Notes on a minibinder for Gar1

The starting design is a 91-residue minibinder that sets its strands, loops and parts of two helices against the H/ACA RNA-protein complex protein Gar1 from a Candidatus Helarchaeota archaeon. All structures and binding effects here are computed, and none has been measured.

Target sequence: MRRINKVLHVSNQKHLIVRVAPNQINVLKIGQTVVTENLTKLGRIFDIFGPVNHPFVSIKLNPDIMGAENLVGEMIYSFEEKKSKKRKRNS

Starting design: MEKRYELLFAGTYETEAGRELFLLVFRLNDGRYAVLFRSADSDSNELFAILPEDEEEVEDFKDSPEQKVSFDDVDFSDEEIEELIEKLLNQ

Modelled complex:
Amino acid sequence: MRRINKVLHVSNQKHLIVRVAPNQINVLKIGQTVVTENLTKLGRIFDIFGPVNHPFVSIKLNPDIMGAENLVGEMIYSFEEKKSKKRKRNS
Amino acid sequence: MEKRYELLFAGTYETEAGRELFLLVFRLNDGRYAVLFRSADSDSNELFAILPEDEEEVEDFKDSPEQKVSFDDVDFSDEEIEELIEKLLNQ
Repeated sequence: MRRINKVLHVSNQKHLIVRVAPNQINVLKIGQTVVTENLTKLGRIFDIFGPVNHPFVSIKLNPDIMGAENLVGEMIYSFEEKKSKKRKRNS
Repeated sequence: MEKRYELLFAGTYETEAGRELFLLVFRLNDGRYAVLFRSADSDSNELFAILPEDEEEVEDFKDSPEQKVSFDDVDFSDEEIEELIEKLLNQ
């Protein structure tokens, strides 16, 4: 489980927007599950964007999440929960 | 026309998810800057804004797009922009 950062903003599409450090970009991946400190699932990383020195990550919230604006300022975390079903994992 | 902002820069870049985003830089009436991000996809109009911390960050945003965009090609309504600026100023 990796710390991401505090939620910066909620977009009009109800995505959480978070600033991340440039050195975090290589370990954060689209599709990773995002949780609160209490391991409540919020959604999944949707996109990564922004300048190299000021990158952002967006998180698409699960439909059952209510009150997304209350998450602004809250620390969120990522981890990869999914088991690979692929037979080949070549780079 | 009484606008609370002036568009200073428009550009586009491709995100990690392969989406094309418009990045817009505005000068606000109080002298601050706002940076807006909007998906170029008509099906998922993701829209949010941030307040840069300083002018150096503004310049980094202006340097990040792959191409500049003509202001005439920017498909934001004044109502959308005003609403986002209001949300930012109430944070």

Binder Tyr13, Thr15 and Phe48 surround target Phe49, while binder Ile50 and Phe61 rest on target Phe56. Backbone hydrogen bonds join binder Glu16 to target Ile48 and binder Leu47 to target Asn12. Salt bridges link binder Arg19 to target Asp47, binder Glu57 to target Arg19, and binder Lys87 to target Glu69. Each round swaps binder residues in the baseline, the best design so far.

Round 1 swaps Asn45 to His, in a loop whose backbone hydrogen-bonds to target Asn12. Predicted binding is about the same, and the baseline stays. The bond persists, probably because it does not involve the side chain.

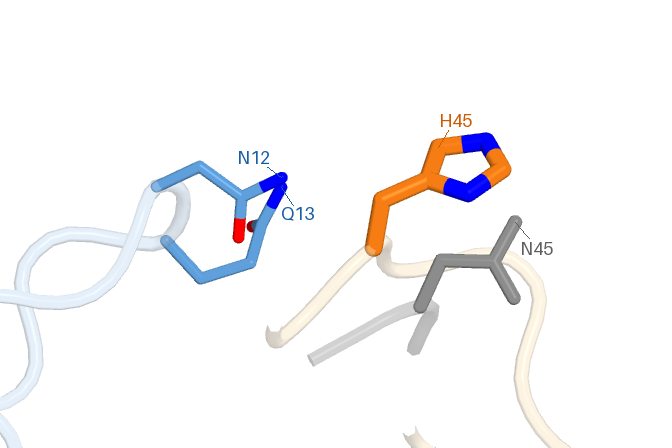
Asn45 to His beside target Asn12 and Gln13, with the old side chain gray, the new one orange and target residues blue. Each close-up shows one of several predicted models, with close polar atoms joined by dashes; the text counts only contacts that most of the models share.

Round 2 tries Gln91 to Pro at the C-terminus, which has no lasting contact with the target. No real change in binding is predicted, so the swap is dropped. Proline makes no stable contact either.

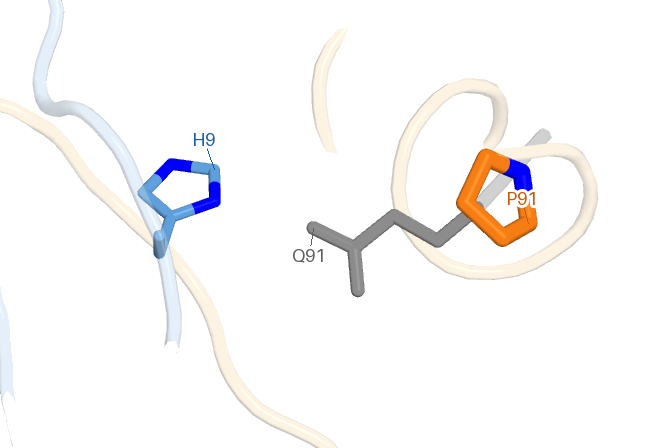
Gln91 to Pro near target His9.

Round 3 combines Glu46 to Ala, Ala49 to Glu and Glu57 to Asp. Glu46 hydrogen-bonds to target His15, Ala49 grazes target His9, and Glu57 meets target Arg19 and His54. The variant is expected to bind about as well and is set aside. Ala46 gives up His15, Asp57 trades the salt bridge for a hydrogen bond to His54, and the Glu49 backbone bonds to target Arg19. Gains and losses may cancel.

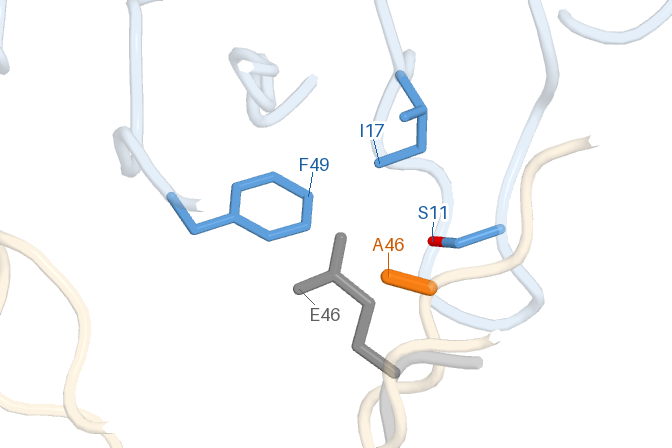
Glu46 to Ala with target Ser11, Ile17 and Phe49, the old binder laid onto the new pose.

Round 4 swaps Phe61 to Trp in the first helix, where the ring lies on target Pro51 and Phe56. This is predicted to strengthen binding and becomes the baseline. Tryptophan keeps both partners and adds target Phe49 and Gly50. The larger ring likely covers this nonpolar patch more fully, even though binder Leu21 and Phe37 lose touch with Phe49.

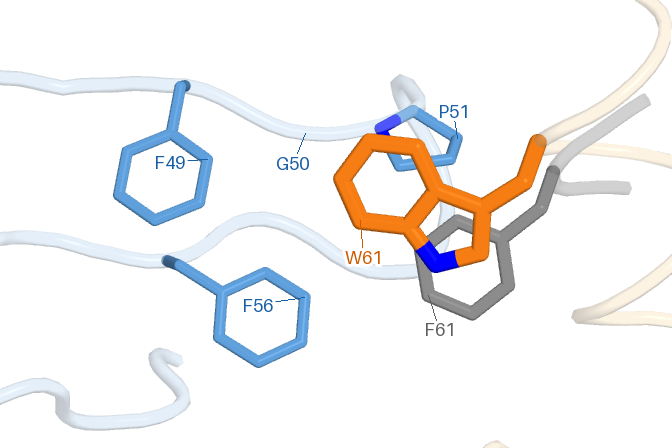
Phe61 to Trp with target Phe49, Gly50, Pro51 and Phe56.

Round 5 tries Ala17 to Arg, at a loop position that touches target Asp47 and bonds to it through the backbone. Predicted binding holds level, and alanine stays. Arginine reaches target Ile30 and Phe46 and hydrogen-bonds to the latter's backbone, so added contacts alone do not ensure a gain.

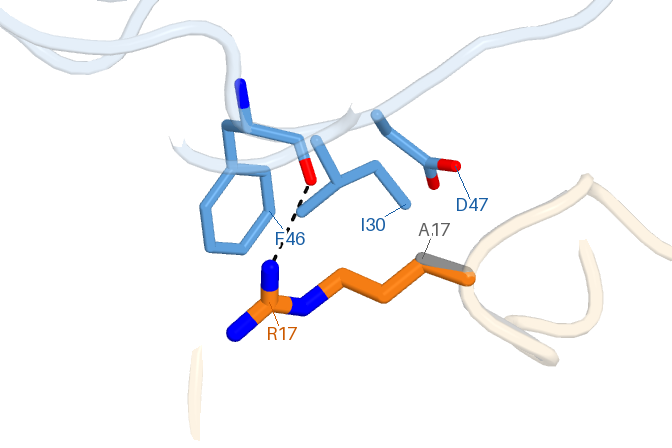
Ala17 to Arg with target Ile30, Phe46 and Asp47.

Round 6 swaps Glu46 to Tyr. This loop glutamate now hydrogen-bonds to target Ser11 and His15 and touches Gln13. The variant is expected to be a weaker binder. Tyrosine lies against target His15 and Phe46 without either hydrogen bond, and binder Leu47 loses its backbone pairing with target Asn12. A bulky ring seems to unsettle this polar corner.

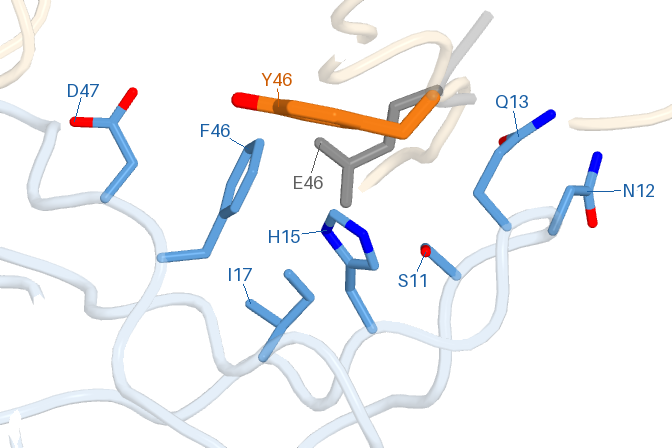
Glu46 to Tyr with target Ser11, Asn12, Gln13, His15 and Phe46.

Round 7 makes three swaps: Thr15 to Leu, Leu47 to Met and Glu53 to Gln. Thr15 hydrogen-bonds to target Asp47, Leu47 pairs with target Asn12, and Glu53 forms a salt bridge with target Arg19. Together they are predicted to weaken binding. Met47 preserves its contacts, but the Thr15 bond and Glu53 bridge go, as does the pairing of binder Glu16 with target Ile48. Any of these polar losses could be responsible.

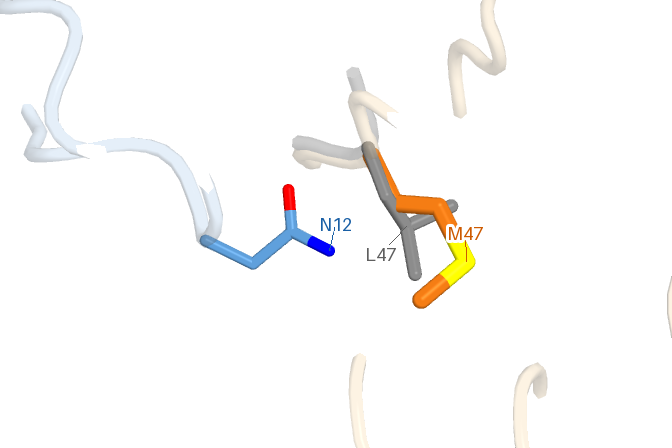
Leu47 to Met beside target Asn12.

Round 8 swaps Glu46 to Asp, shortening the side chain that meets target Ser11, Gln13 and His15. Binding is predicted to be much the same, and glutamate stays. Aspartate lets go of His15 but keeps the Ser11 hydrogen bond and the Gln13 contact, which appears sufficient.

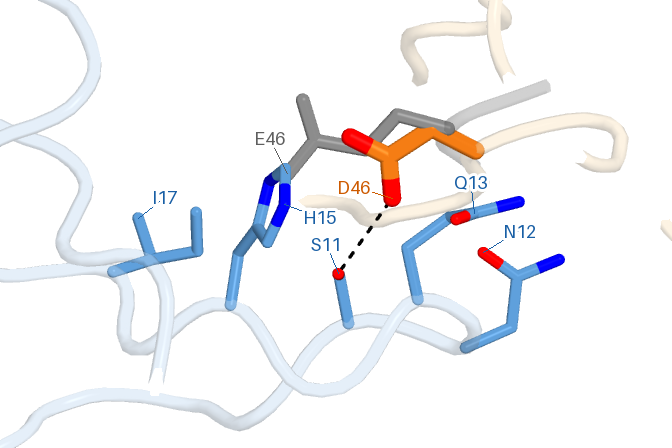
Glu46 to Asp with target Ser11, Asn12, Gln13, His15 and Ile17.

Round 9 combines Ala17 to Phe, Pro52 to Glu and Glu57 to Asn. Ala17 sits on target Asp47, while Pro52 skims target Arg19 and Glu57 pairs with its charge. A much weaker binder is expected. Phe17 adds target Ile30, and Glu52 bridges to target Arg19, but binder positions 53 and 57 both lose their bridges. The relocated charge may be a poor substitute, though no swap is isolated.

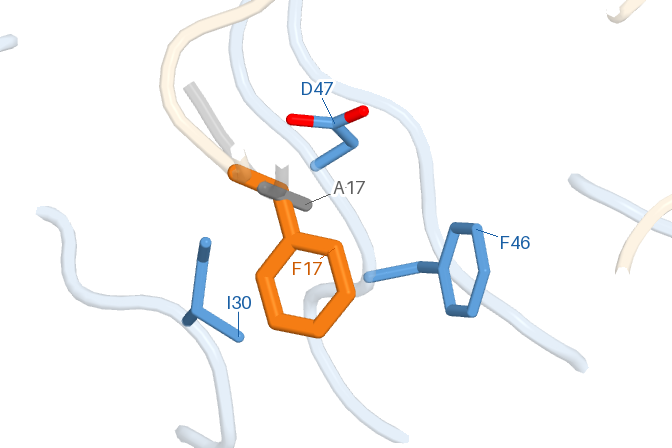
Ala17 to Phe with target Ile30, Phe46 and Asp47.

Round 10 tries Ile50 to Leu in the fourth strand, where isoleucine touches target His9 and Phe56. The swap is predicted to weaken binding. Leucine retains only Phe56, suggesting that branching matters here even at equal size.

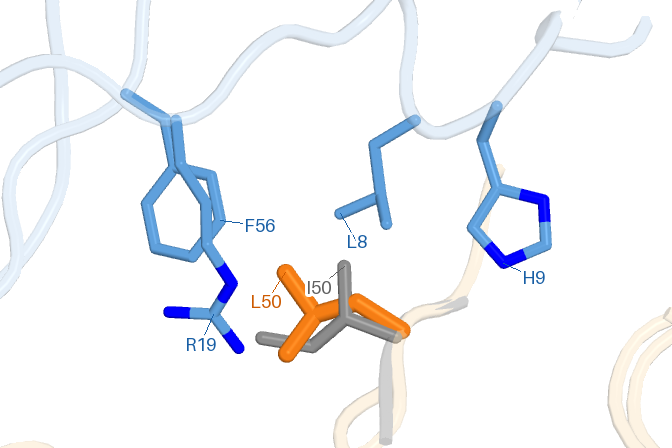
Ile50 to Leu with target Leu8, His9, Arg19 and Phe56.

Round 11 brings together Tyr5 to Lys, Ala17 to Arg and Leu88 to Val. Tyr5 has no stable target contact, Ala17 touches target Asp47, and Leu88 leans on target His9. The result is expected to be a stronger binder, and all three enter the baseline. Arg17 again reaches target Ile30 and Phe46, Lys5 stays off the interface, and Val88 scarcely meets His9. Since Arg17 alone made little difference in round 5, the contacts do not explain the gain.

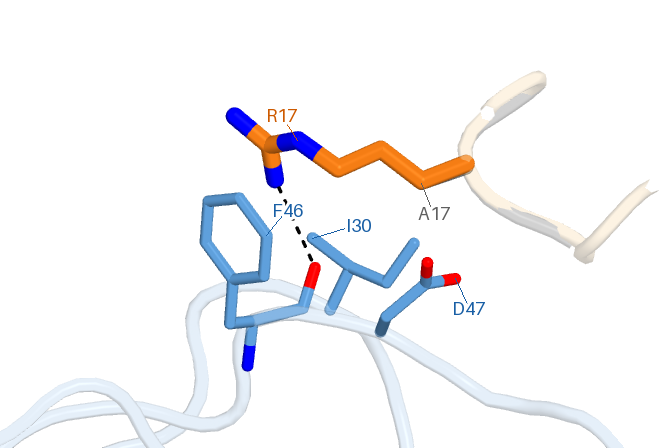
Ala17 to Arg beside target Ile30, Phe46 and Asp47.

Round 12 swaps Glu16 to Tyr, Phe48 to Ile and Gln91 to Met. Glu16 pairs with target Ile48, Phe48 covers target Ser11, Ile17 and Phe49, and Gln91 now hydrogen-bonds to target His9 and Glu69. This set is predicted to weaken binding sharply. Tyr16 keeps the backbone pairing, but the new isoleucine reaches only target Ile17, and Met91 loses both hydrogen bonds. Removing the central ring is a plausible cause, though it is not tested alone.

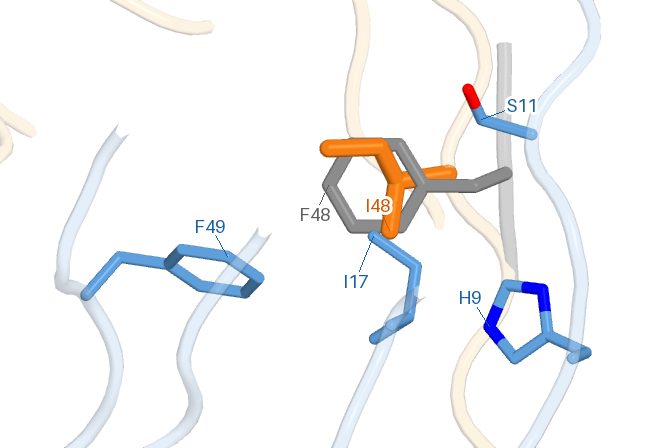
Phe48 to Ile with target His9, Ser11, Ile17 and Phe49.

Round 13 tries Glu57 to Phe, at the helix position that bridges to target Arg19 and touches His54. The variant is expected to be a far weaker binder. Phenylalanine keeps His54 but loses the bridge, and binder Glu46 also parts from target Ser11. Aspartate was tolerated in round 3 without the bridge, alongside other swaps, so negative charge here may matter more than the exact pairing.

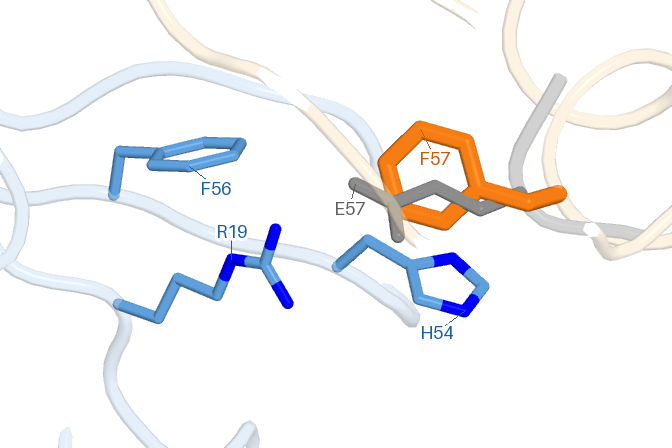
Glu57 to Phe with target Arg19, His54 and Phe56.

Round 14 returns to Glu46 to Asp, with glutamate still against target Ser11, Gln13 and His15. On this baseline the swap is predicted to strengthen binding, and it is kept. Aspartate bonds to Ser11 and touches Gln13 just as in round 8, so these contacts leave the different outcome unexplained.

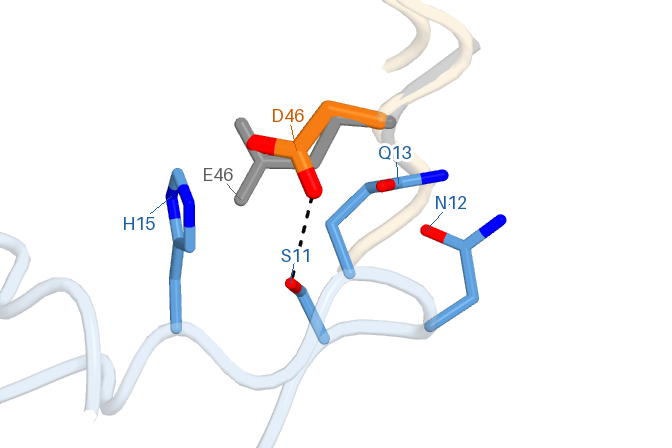
Glu46 to Asp with target Ser11, Asn12, Gln13 and His15.

Round 15 swaps Ser64 to Met in the first helix, where serine only brushes target Pro51. A weaker binder is expected. Methionine settles on target Gly50 and Pro51, but binder Tyr13 stops packing against Gly50 and binder Asp60 loses target His54. The longer chain probably crowds its neighbors.

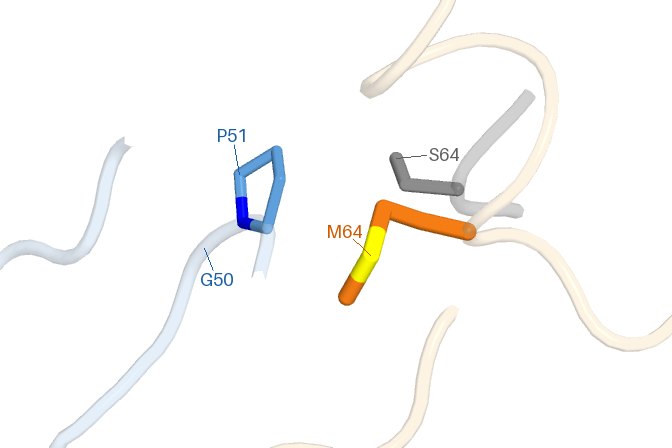
Ser64 to Met with target Gly50 and Pro51.

Round 16 combines Glu16 to Arg, Arg19 to Ile and Glu53 to Val. Binder Glu16 and Arg19 touch target Ile48 and Phe46, respectively, and Glu53 bridges to the target's own Arg19. The combination is predicted to weaken binding. The first two positions keep their contacts, whereas Val53 hardly reaches its partner. The lost salt bridge is the likeliest cause, although backbone bonds to target Asn12 also shift.

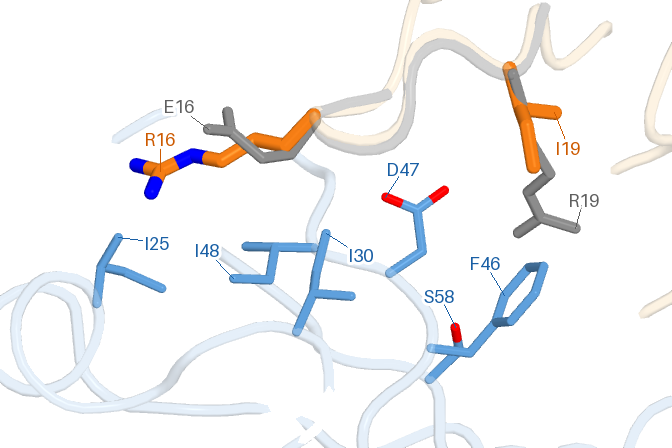
Glu16 to Arg and Arg19 to Ile with target Ile30, Phe46, Asp47 and Ile48.

Round 17 tries Thr15 to Lys, Glu57 to Leu and Leu84 to His. Thr15 meets target Asp47 and Phe49, Glu57 bridges to target Arg19, and Leu84 grazes target His9. Binding is predicted to weaken greatly. The variant cannot be placed reliably on the target, so its contacts are unknown. Losing the acid at position 57 may contribute, as round 13 suggests.

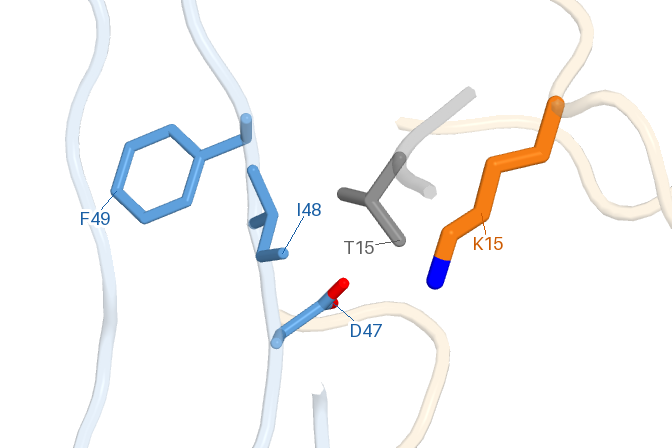
Thr15 to Lys with target Asp47, Ile48 and Phe49, the variant laid onto the earlier design's pose.

Round 18 swaps Arg19 to Asn, Leu47 to Asn and Glu57 to Tyr. The old residues meet target Phe46, Asn12 and Arg19, respectively. This variant is expected to be a much weaker binder. Asn19 hydrogen-bonds to target Asp47, Asn47 adds a bond to target Asn12, and Tyr57 bonds to target Arg19. These neutral bonds apparently cannot offset the missing charge at position 57 and the separation of binder Trp61 from target Phe49, though the swaps' effects cannot be told apart.

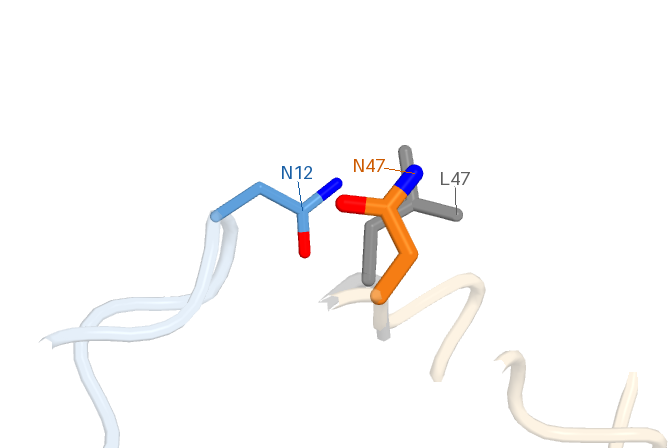
Leu47 to Asn beside target Asn12.

Round 19 swaps Trp61 to Phe, where tryptophan spans target Phe49, Gly50, Pro51 and Phe56. The reversal is predicted to weaken binding by a wide margin. Phenylalanine reaches only Pro51 and Phe56. Binder Phe37 regains target Phe49, but that seems no replacement for the broader ring.

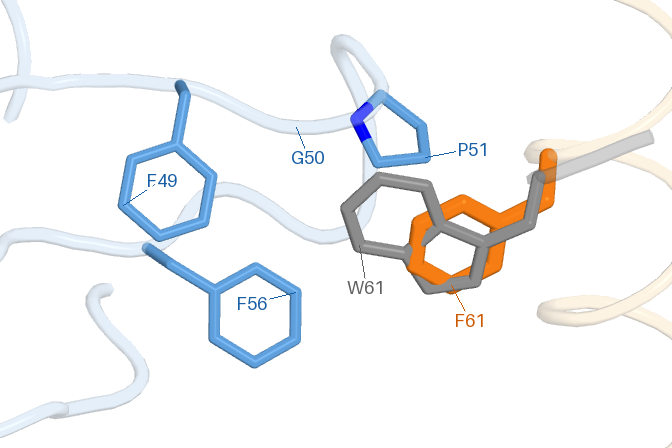
Trp61 to Phe with target Phe49, Gly50, Pro51 and Phe56.

The best design is the baseline from round 14, carrying Tyr5 to Lys, Ala17 to Arg, Glu46 to Asp, Phe61 to Trp and Leu88 to Val. It is expected to be a far stronger binder than the start, and its interface is modelled with confidence.

Final design: MEKRKELLFAGTYETERGRELFLLVFRLNDGRYAVLFRSADSDSNDLFAILPEDEEEVEDWKDSPEQKVSFDDVDFSDEEIEELIEKVLNQ

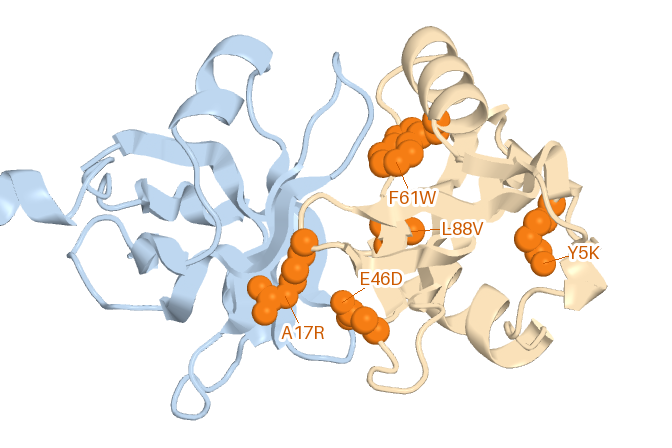
The final complex, with the target pale blue, the binder pale orange and side chains that differ from the start as orange spheres.

The predictions favor a binder that covers target Phe49, Gly50, Pro51 and Phe56 with closely fitting nonpolar side chains. Tryptophan at binder position 61 has the clearest support, joined by isoleucine at 50 and probably phenylalanine at 48. Around that core they favor acids at 57 and probably 53, facing target Arg19, and a short acid at 46, facing target Ser11. The best design also keeps Thr15 bonded to target Asp47, and the backbones of positions 16 and 47 paired with target Ile48 and Asn12. They argue against removing the charge at 57, shrinking the ring at 61, changing the branching at 50, or adding bulk at 46 or 64, where new contacts come at the expense of existing hydrogen bonds.